# A nanobody against a DUF4286 family protein

The surface this nanobody covers is a patch where two short helical stretches meet a few loops, mixing prolines and a tyrosine with polar and charged side chains. It belongs to a DUF4286 family protein from a Chloroflexota bacterium.

Here is the target: MADYILLIQMDIPTELENDFNRLYESEHIPNLLQVDGVHSCTRYRLESSSDDGMARYAAIYEVDAPGIHQTDKWQRQADIECDWMTKIRPNTYNRTFTSFRKI

And here is our starting binder, 126 residues long: QVQLQESGGGLVAAGGSLRLSCAASGNTRGLEIYGWYRQAPGKERELVASIIGGAFTYYADSVKGRFTISRDNAKNTVYLAMASLKPEDTAVYYCAALRSPPGVSGNLKVEEMSYWGQGTQVTVSS

Backbone model:
Amino acid sequence: MADYILLIQMDIPTELENDFNRLYESEHIPNLLQVDGVHSCTRYRLESSSDDGMARYAAIYEVDAPGIHQTDKWQRQADIECDWMTKIRPNTYNRTFTSFRKI
Amino acid sequence: QVQLQESGGGLVAAGGSLRLSCAASGNTRGLEIYGWYRQAPGKERELVASIIGGAFTYYADSVKGRFTISRDNAKNTVYLAMASLKPEDTAVYYCAALRSPPGVSGNLKVEEMSYWGQGTQVTVSS
């Protein structure tokens, strides 16, 4: 049972947008779902915001702990050598990580 | 308020090399998009190279393979290494920056950039 969400937001240059969306789904999320305590991930594209600096893409993970993205297990899964890691991640920008606890 | 300061311009013989630097200062938080532009006498300012985030680079066809853009995030400095210089590379070179808007292309138009340096002259002699 997940008591938290982890909201990860970022941008990508438009030239890489199609590959970013494809590889996020086909490689990155599956790798992170192998981490104990990571239950799901749903991705969203920004529709509107009162903050002009808000990143265009969000991933919301349902997780057991607020710092799960800082664990060795998460980092090993996130750093698995694959096309996401080599072609996409270095080109991301405006990245933020935010945890929320269920009330 | 962001200030951009270019350096490294000068006179060089054809076939030579120069390295331009652009130091960003002031409110640089979220400043992750940089471009080098140039303007030759009587011509419009044109994109030479851009860098988005830490690694994504784009080059104009006229400089591809000869110029390299890079960034030192710790020092808020962007570089343009120019090799195999030709007389047609003679221009005033400008550094420009843009605070992280969602979803930009590497082919950044002059109109998209928010902050500009004063320019540095590069002159390539025959």

Every structure and outcome we discuss is computed, with predicted complexes judged at their interface and nothing measured. Numbering runs sequentially along each chain, with no antibody scheme.

At the outset, the binder's CDR1 meets target Y93 and N94, CDR2 lies against target P13, E15, L16 and P90 to Y93, and CDR3 reaches target T14, E15, R56, Y93 and N94. Each trial mutates the working design, our best so far.

## Trial 1: E32D and G106A

Relative to the working design, E32D with G106A makes a much poorer predicted binder. In CDR1, E32 packs against target Y93 and hydrogen-bonds to the backbone of N94; in CDR3, G106 bonds through its backbone to target E15. The variant has no reliable pose. Aspartate may fall short, or alanine may crowd the loop.

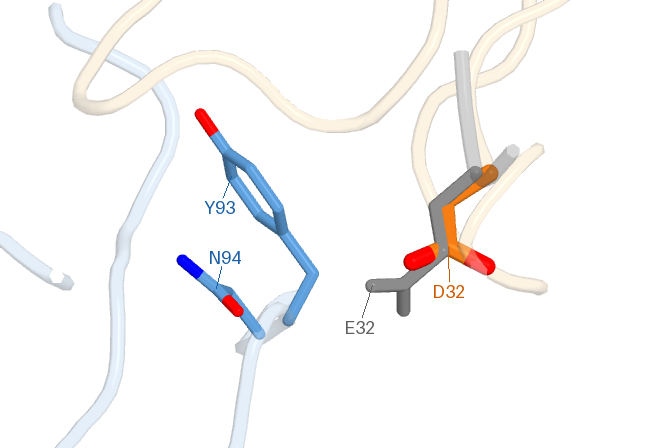
Binder E32D beside target Y93 and N94, with the old side chain gray, the new one orange and target residues blue. Each close-up shows one of several predicted models, with close polar atoms joined by dashes; the text counts only contacts that most of the models share.

## Trial 2: F56Q and G106N

With F56Q and G106N, we get a far weaker predicted hit. In CDR2, F56 rests on target P13, E15, L16 and N91, with a backbone hydrogen bond to N91. No convincing complex emerges. Polar glutamine probably suits proline and leucine poorly, though G106 changes too.

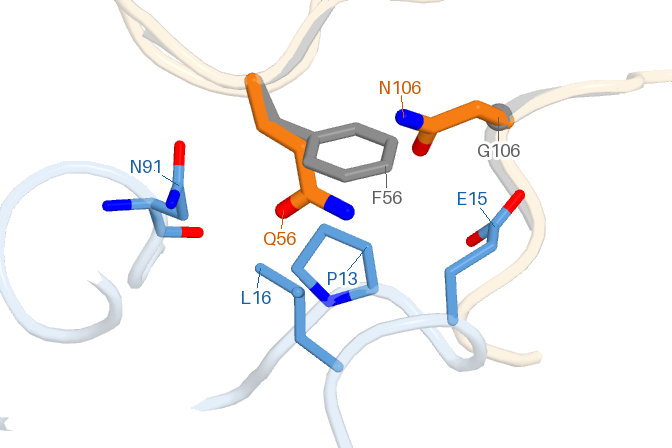
Binder F56Q and G106N, laid onto the earlier design's pose, near target P13, E15, L16 and N91.

## Trial 3: E32N and F56L

Bearing E32N and F56L, the binder is predicted to bind much less strongly. Its placement becomes uncertain. Leucine stays greasy but lacks the ring's broad face, while asparagine gives up the charge and reach of E32. Either could matter.

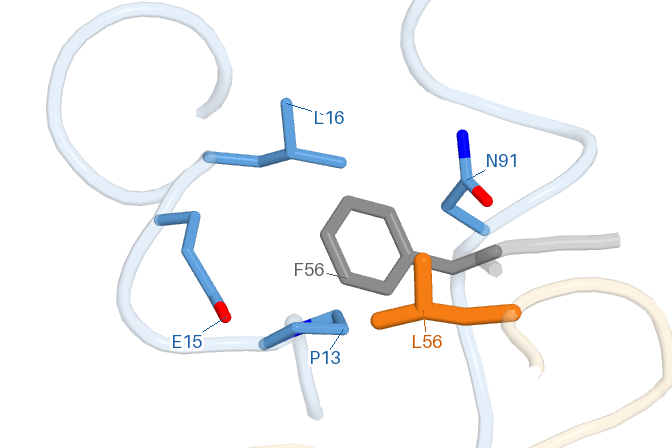
Binder F56L with target P13, E15, L16 and N91.

## Trial 4: E32P and F56S

For E32P with F56S, predicted affinity drops sharply. We again have no trustworthy pose. Proline cannot make glutamate's side-chain hydrogen bond to target N94, and serine is probably too small to cover target P13 and L16.

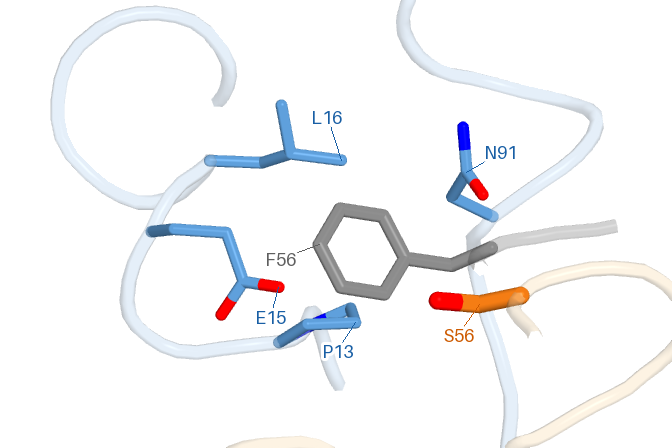
Binder F56S against target P13, E15, L16 and N91.

## Trial 5: T28I and G30R

T28I with G30R makes a better predicted binder than the working design. Neither CDR1 position has a steady target contact beforehand, and I28 still has none. R30 now grazes target G53 and N94, while binder V104 gains packing on target Y93. Arginine's length plausibly extends the interface, but we cannot divide the credit. Both mutations carry forward.

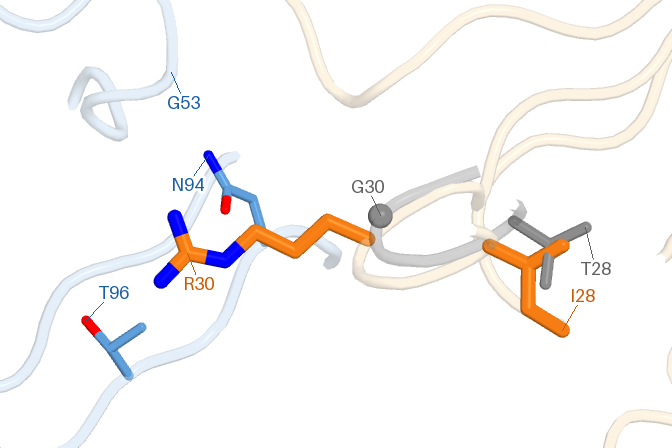
Binder G30R and T28I, with target G53, N94 and T96.

## Trial 6: F56Y and N107D

The binder with F56Y and N107D is a weaker predicted hit. Tyrosine keeps phenylalanine's packing and its backbone bond to target N91, and CDR3 position 107 skims target E15 before and after. The contacts don't explain the loss, though a new negative charge near E15 could be unwelcome.

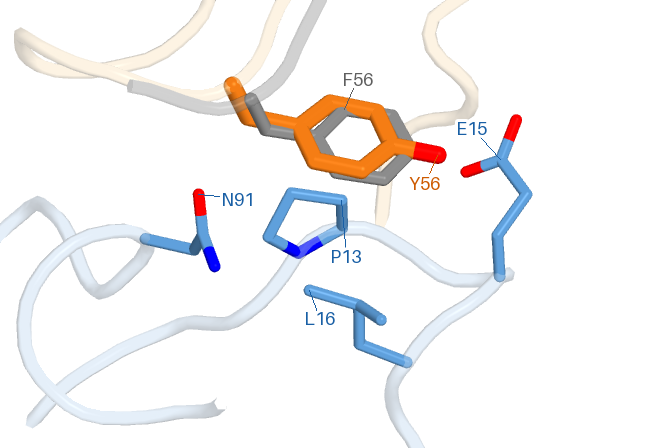
Binder F56Y beside target P13, E15, L16 and N91.

## Trial 7: F56W and V104H

Carrying F56W and V104H, the binder is expected to bind far less strongly. Tryptophan covers the same target residues but loses the bond to N91. V104 has a backbone-to-backbone hydrogen bond with target T14 and packs on Y93; histidine merely brushes T14.

Elsewhere, binder R30 gains packing on target N94, but A55 loses its packing on target P90 and P101 its backbone bond to target Y93. The bulkier rings may shift the whole fit.

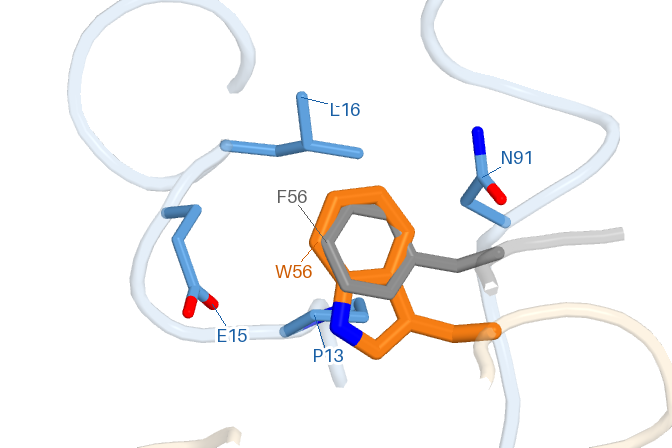
Binder F56W with target P13, E15, L16 and N91.

## Trial 8: R30Y and V104M

Computed affinity falls steeply with R30Y and V104M. There is no dependable pose to inspect. Tyrosine removes the flexible, charged side chain near target G53 and N94, and methionine lacks the branching that may steady V104 beside target T14.

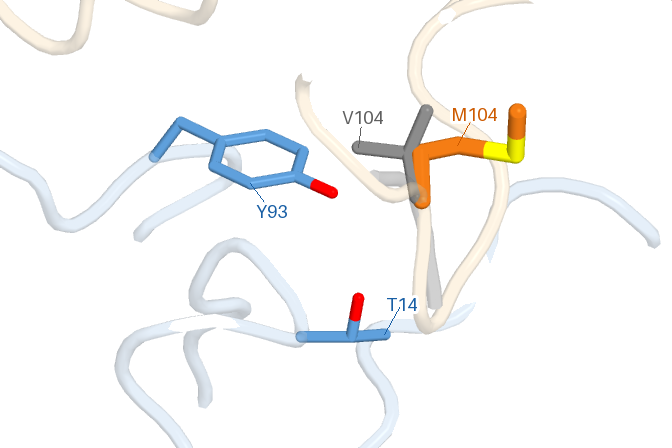
Binder V104M near target T14 and Y93.

## Trial 9: P101V and S105G

Against the working design, P101V with S105G makes a much better predicted binder. Both sit in CDR3. V101 keeps proline's backbone hydrogen bond to target Y93. G105 gives up serine's bond to target E15 and only lightly touches T14 and E15, while binder V104 loses its packing on Y93.

Those contacts don't account for the gain. Perhaps removing a proline and adding a glycine lets the loop settle with less strain. We keep both mutations.

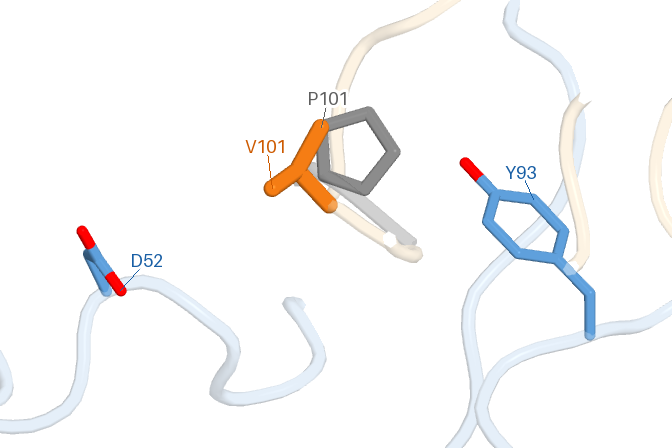
Binder P101V with target D52 and Y93.

## Trial 10: R30G and E32D

R30G with E32D gives a much weaker predicted hit. In the new working design, R30 hydrogen-bonds to the backbone of target G53, and E32 to that of target N94. Glycine makes no steady contact, and aspartate just grazes N94. Both bonds disappear, suggesting that CDR1 needs reach.

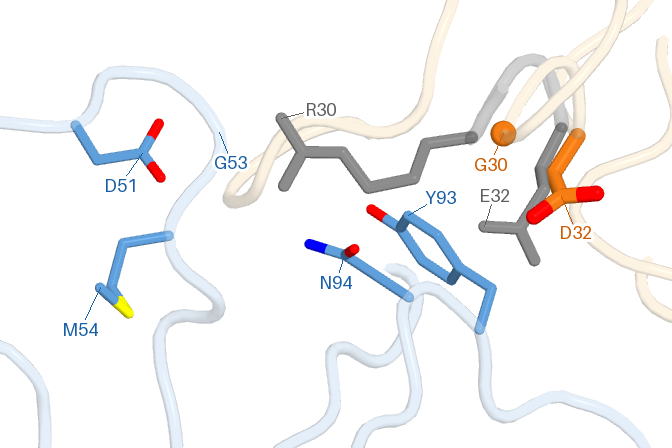
Binder R30G and E32D, with target D51, G53, M54, Y93 and N94.

## Trial 11: R30F and F56D

Bearing R30F and F56D, the binder has far weaker modelled binding. No clear pose is found. Phenylalanine cannot replace arginine's bond to target G53, and aspartate would put a negative charge beside target E15, where a ring covers P13 and L16.

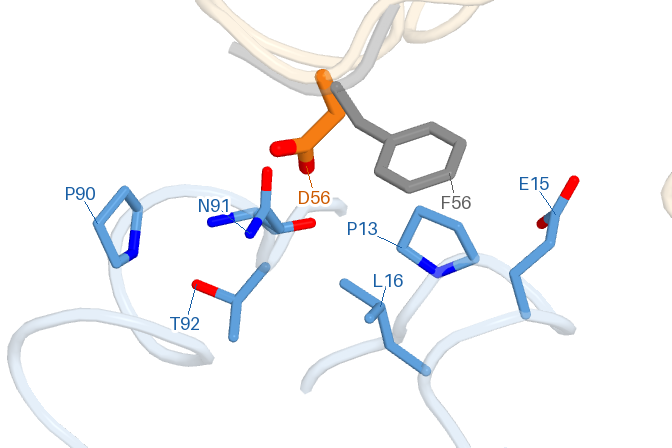
Binder F56D, laid onto the earlier design's pose, with target P13, E15, L16, P90, N91 and T92.

## Trial 12: G103H and G105S

With G103H and G105S, predicted affinity goes down a long way. In CDR3, G103 only skims target T14, R56 and Y93; histidine packs on T14 and R56 and hydrogen-bonds to R56. S105 regains its bond to target E15. Added contacts thus accompany a loss, possibly because the loop needs glycine's backbone freedom.

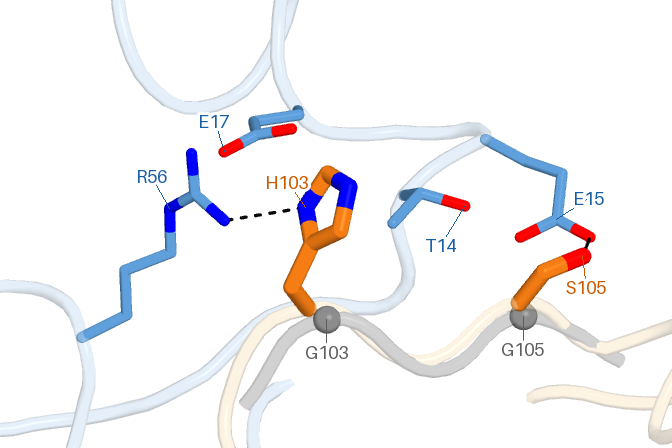
Binder G103H and G105S, with target T14, E15, E17 and R56.

## Trial 13: G106L and N107M

G106L with N107M makes a far poorer predicted binder than the working design. The backbone bond from G106 and the light touch from N107 both involve target E15, and the variant cannot be placed reliably. Greasy side chains may suit that charged neighbour badly. Every replacement of G106 loses the pose, though always with a second mutation.

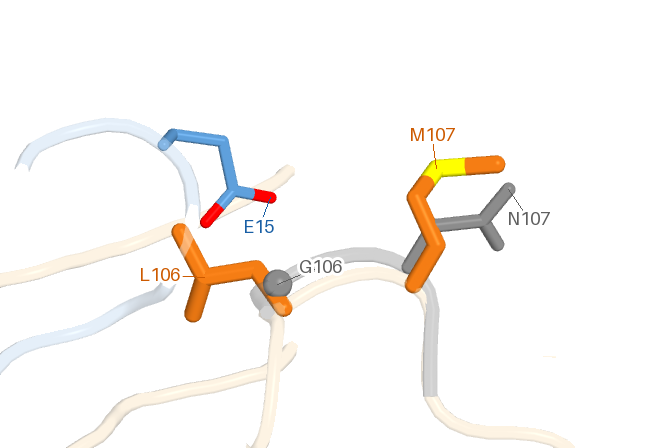
Binder G106L and N107M near target E15.

## Trial 14: G103W and V104S

The G103W and V104S variant is a much weaker predicted hit. Its pose is unresolved. Tryptophan adds great bulk near target T14, R56 and Y93. Serine could in principle keep valine's backbone bond to T14, so we might suspect a change in loop shape.

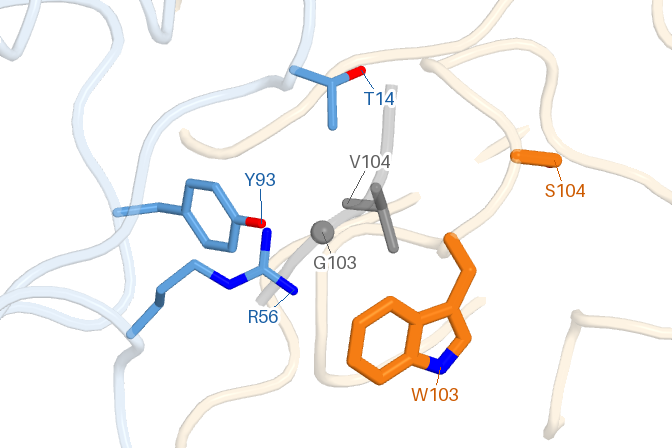
Binder G103W and V104S, laid onto the earlier design's pose, with target T14, R56 and Y93.

## Trial 15: G103R and G105N

Carrying G103R and G105N, the binder is predicted to bind less strongly. Where glycine barely meets the target, R103 forms a salt bridge with target E17 and packs on target R56, bringing like charges close. N105 touches target T14 and E15 as lightly as glycine does, and binder V104 regains packing on target Y93. Repulsion or lost flexibility may outweigh the salt bridge.

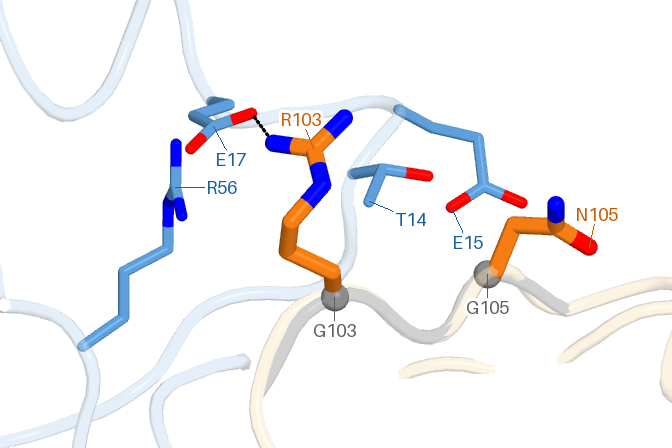
Binder G103R and G105N, with target T14, E15, E17 and R56.

## Trial 16: E32Q and G105L

Expected affinity is sharply down with E32Q and G105L. No credible complex results. Glutamine matches glutamate's length, so reach alone may not secure the bond to target N94. Alternatively, leucine may not fit beside target T14 and E15.

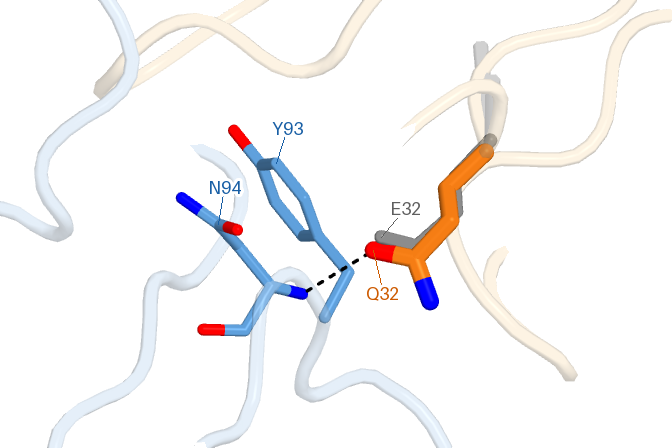
Binder E32Q beside target Y93 and N94.

## Trial 17: G53A and A55V

Compared with the working design, G53A with A55V makes a much poorer predicted binder. In CDR2, the binder's G53 brushes target Y93, while alanine brushes P90, N91 and T92 as well. V55 keeps alanine's packing on target P90 and adds N91. These wider contacts don't explain the drop; crowding is one possibility.

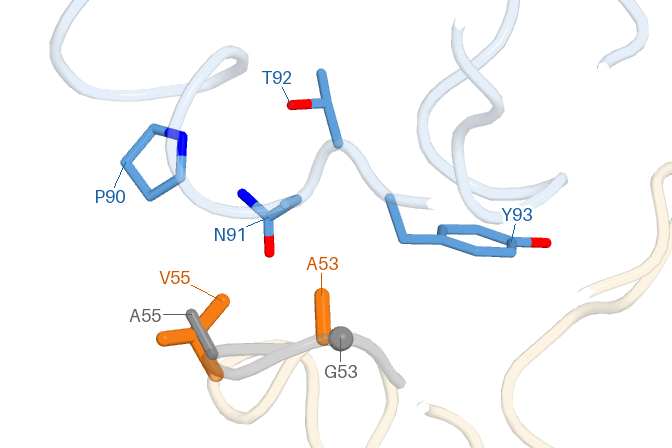
Binder A55V and G53A, with target P90, N91, T92 and Y93.

## What this target wants

Our best design comes from trial 9 and carries T28I, G30R, P101V and S105G. It is predicted to bind far better than the start, with a moderately confident interface.

Here is its sequence: QVQLQESGGGLVAAGGSLRLSCAASGNIRRLEIYGWYRQAPGKERELVASIIGGAFTYYADSVKGRFTISRDNAKNTVYLAMASLKPEDTAVYYCAALRSVPGVGGNLKVEEMSYWGQGTQVTVSS

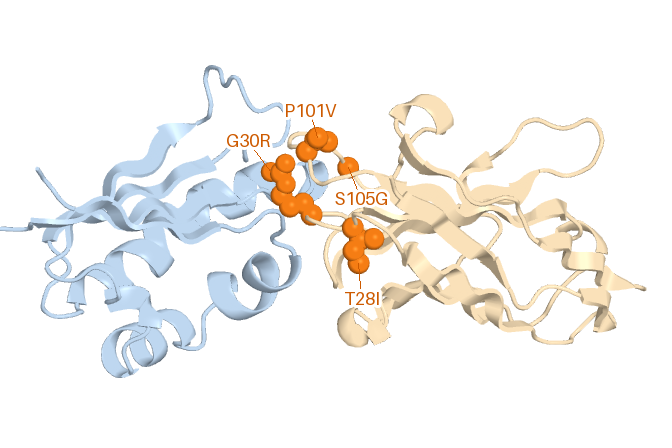
The whole final complex, with the target pale blue, the binder pale orange and side chains that differ from the start as orange spheres.

Because mutations come in pairs, preferences at single positions remain inferences. In CDR1, the predictions favor long, charged side chains that reach the target's backbone: R30 to G53, and E32 to N94. I28 comes along without a steady contact.

In CDR2, they favor phenylalanine at 56, covering target P13, E15, L16 and N91. Binder I52 supplies nonpolar packing on target P13 and Y93, with small residues at 53 and 55, the latter against target P90.

In CDR3, they favor backbone hydrogen bonds from V101, V104 and G106 to target Y93, T14 and E15, respectively, with glycines at 103, 105 and 106. Binder S100 packs on target Y93 and N94, and P102 on target R56.

The predictions argue against shortening the CDR1 side chains, replacing F56, putting acids near target E15, or adding bulk to the loops' small residues. On this surface, extra contacts alone do not promise better modelled binding.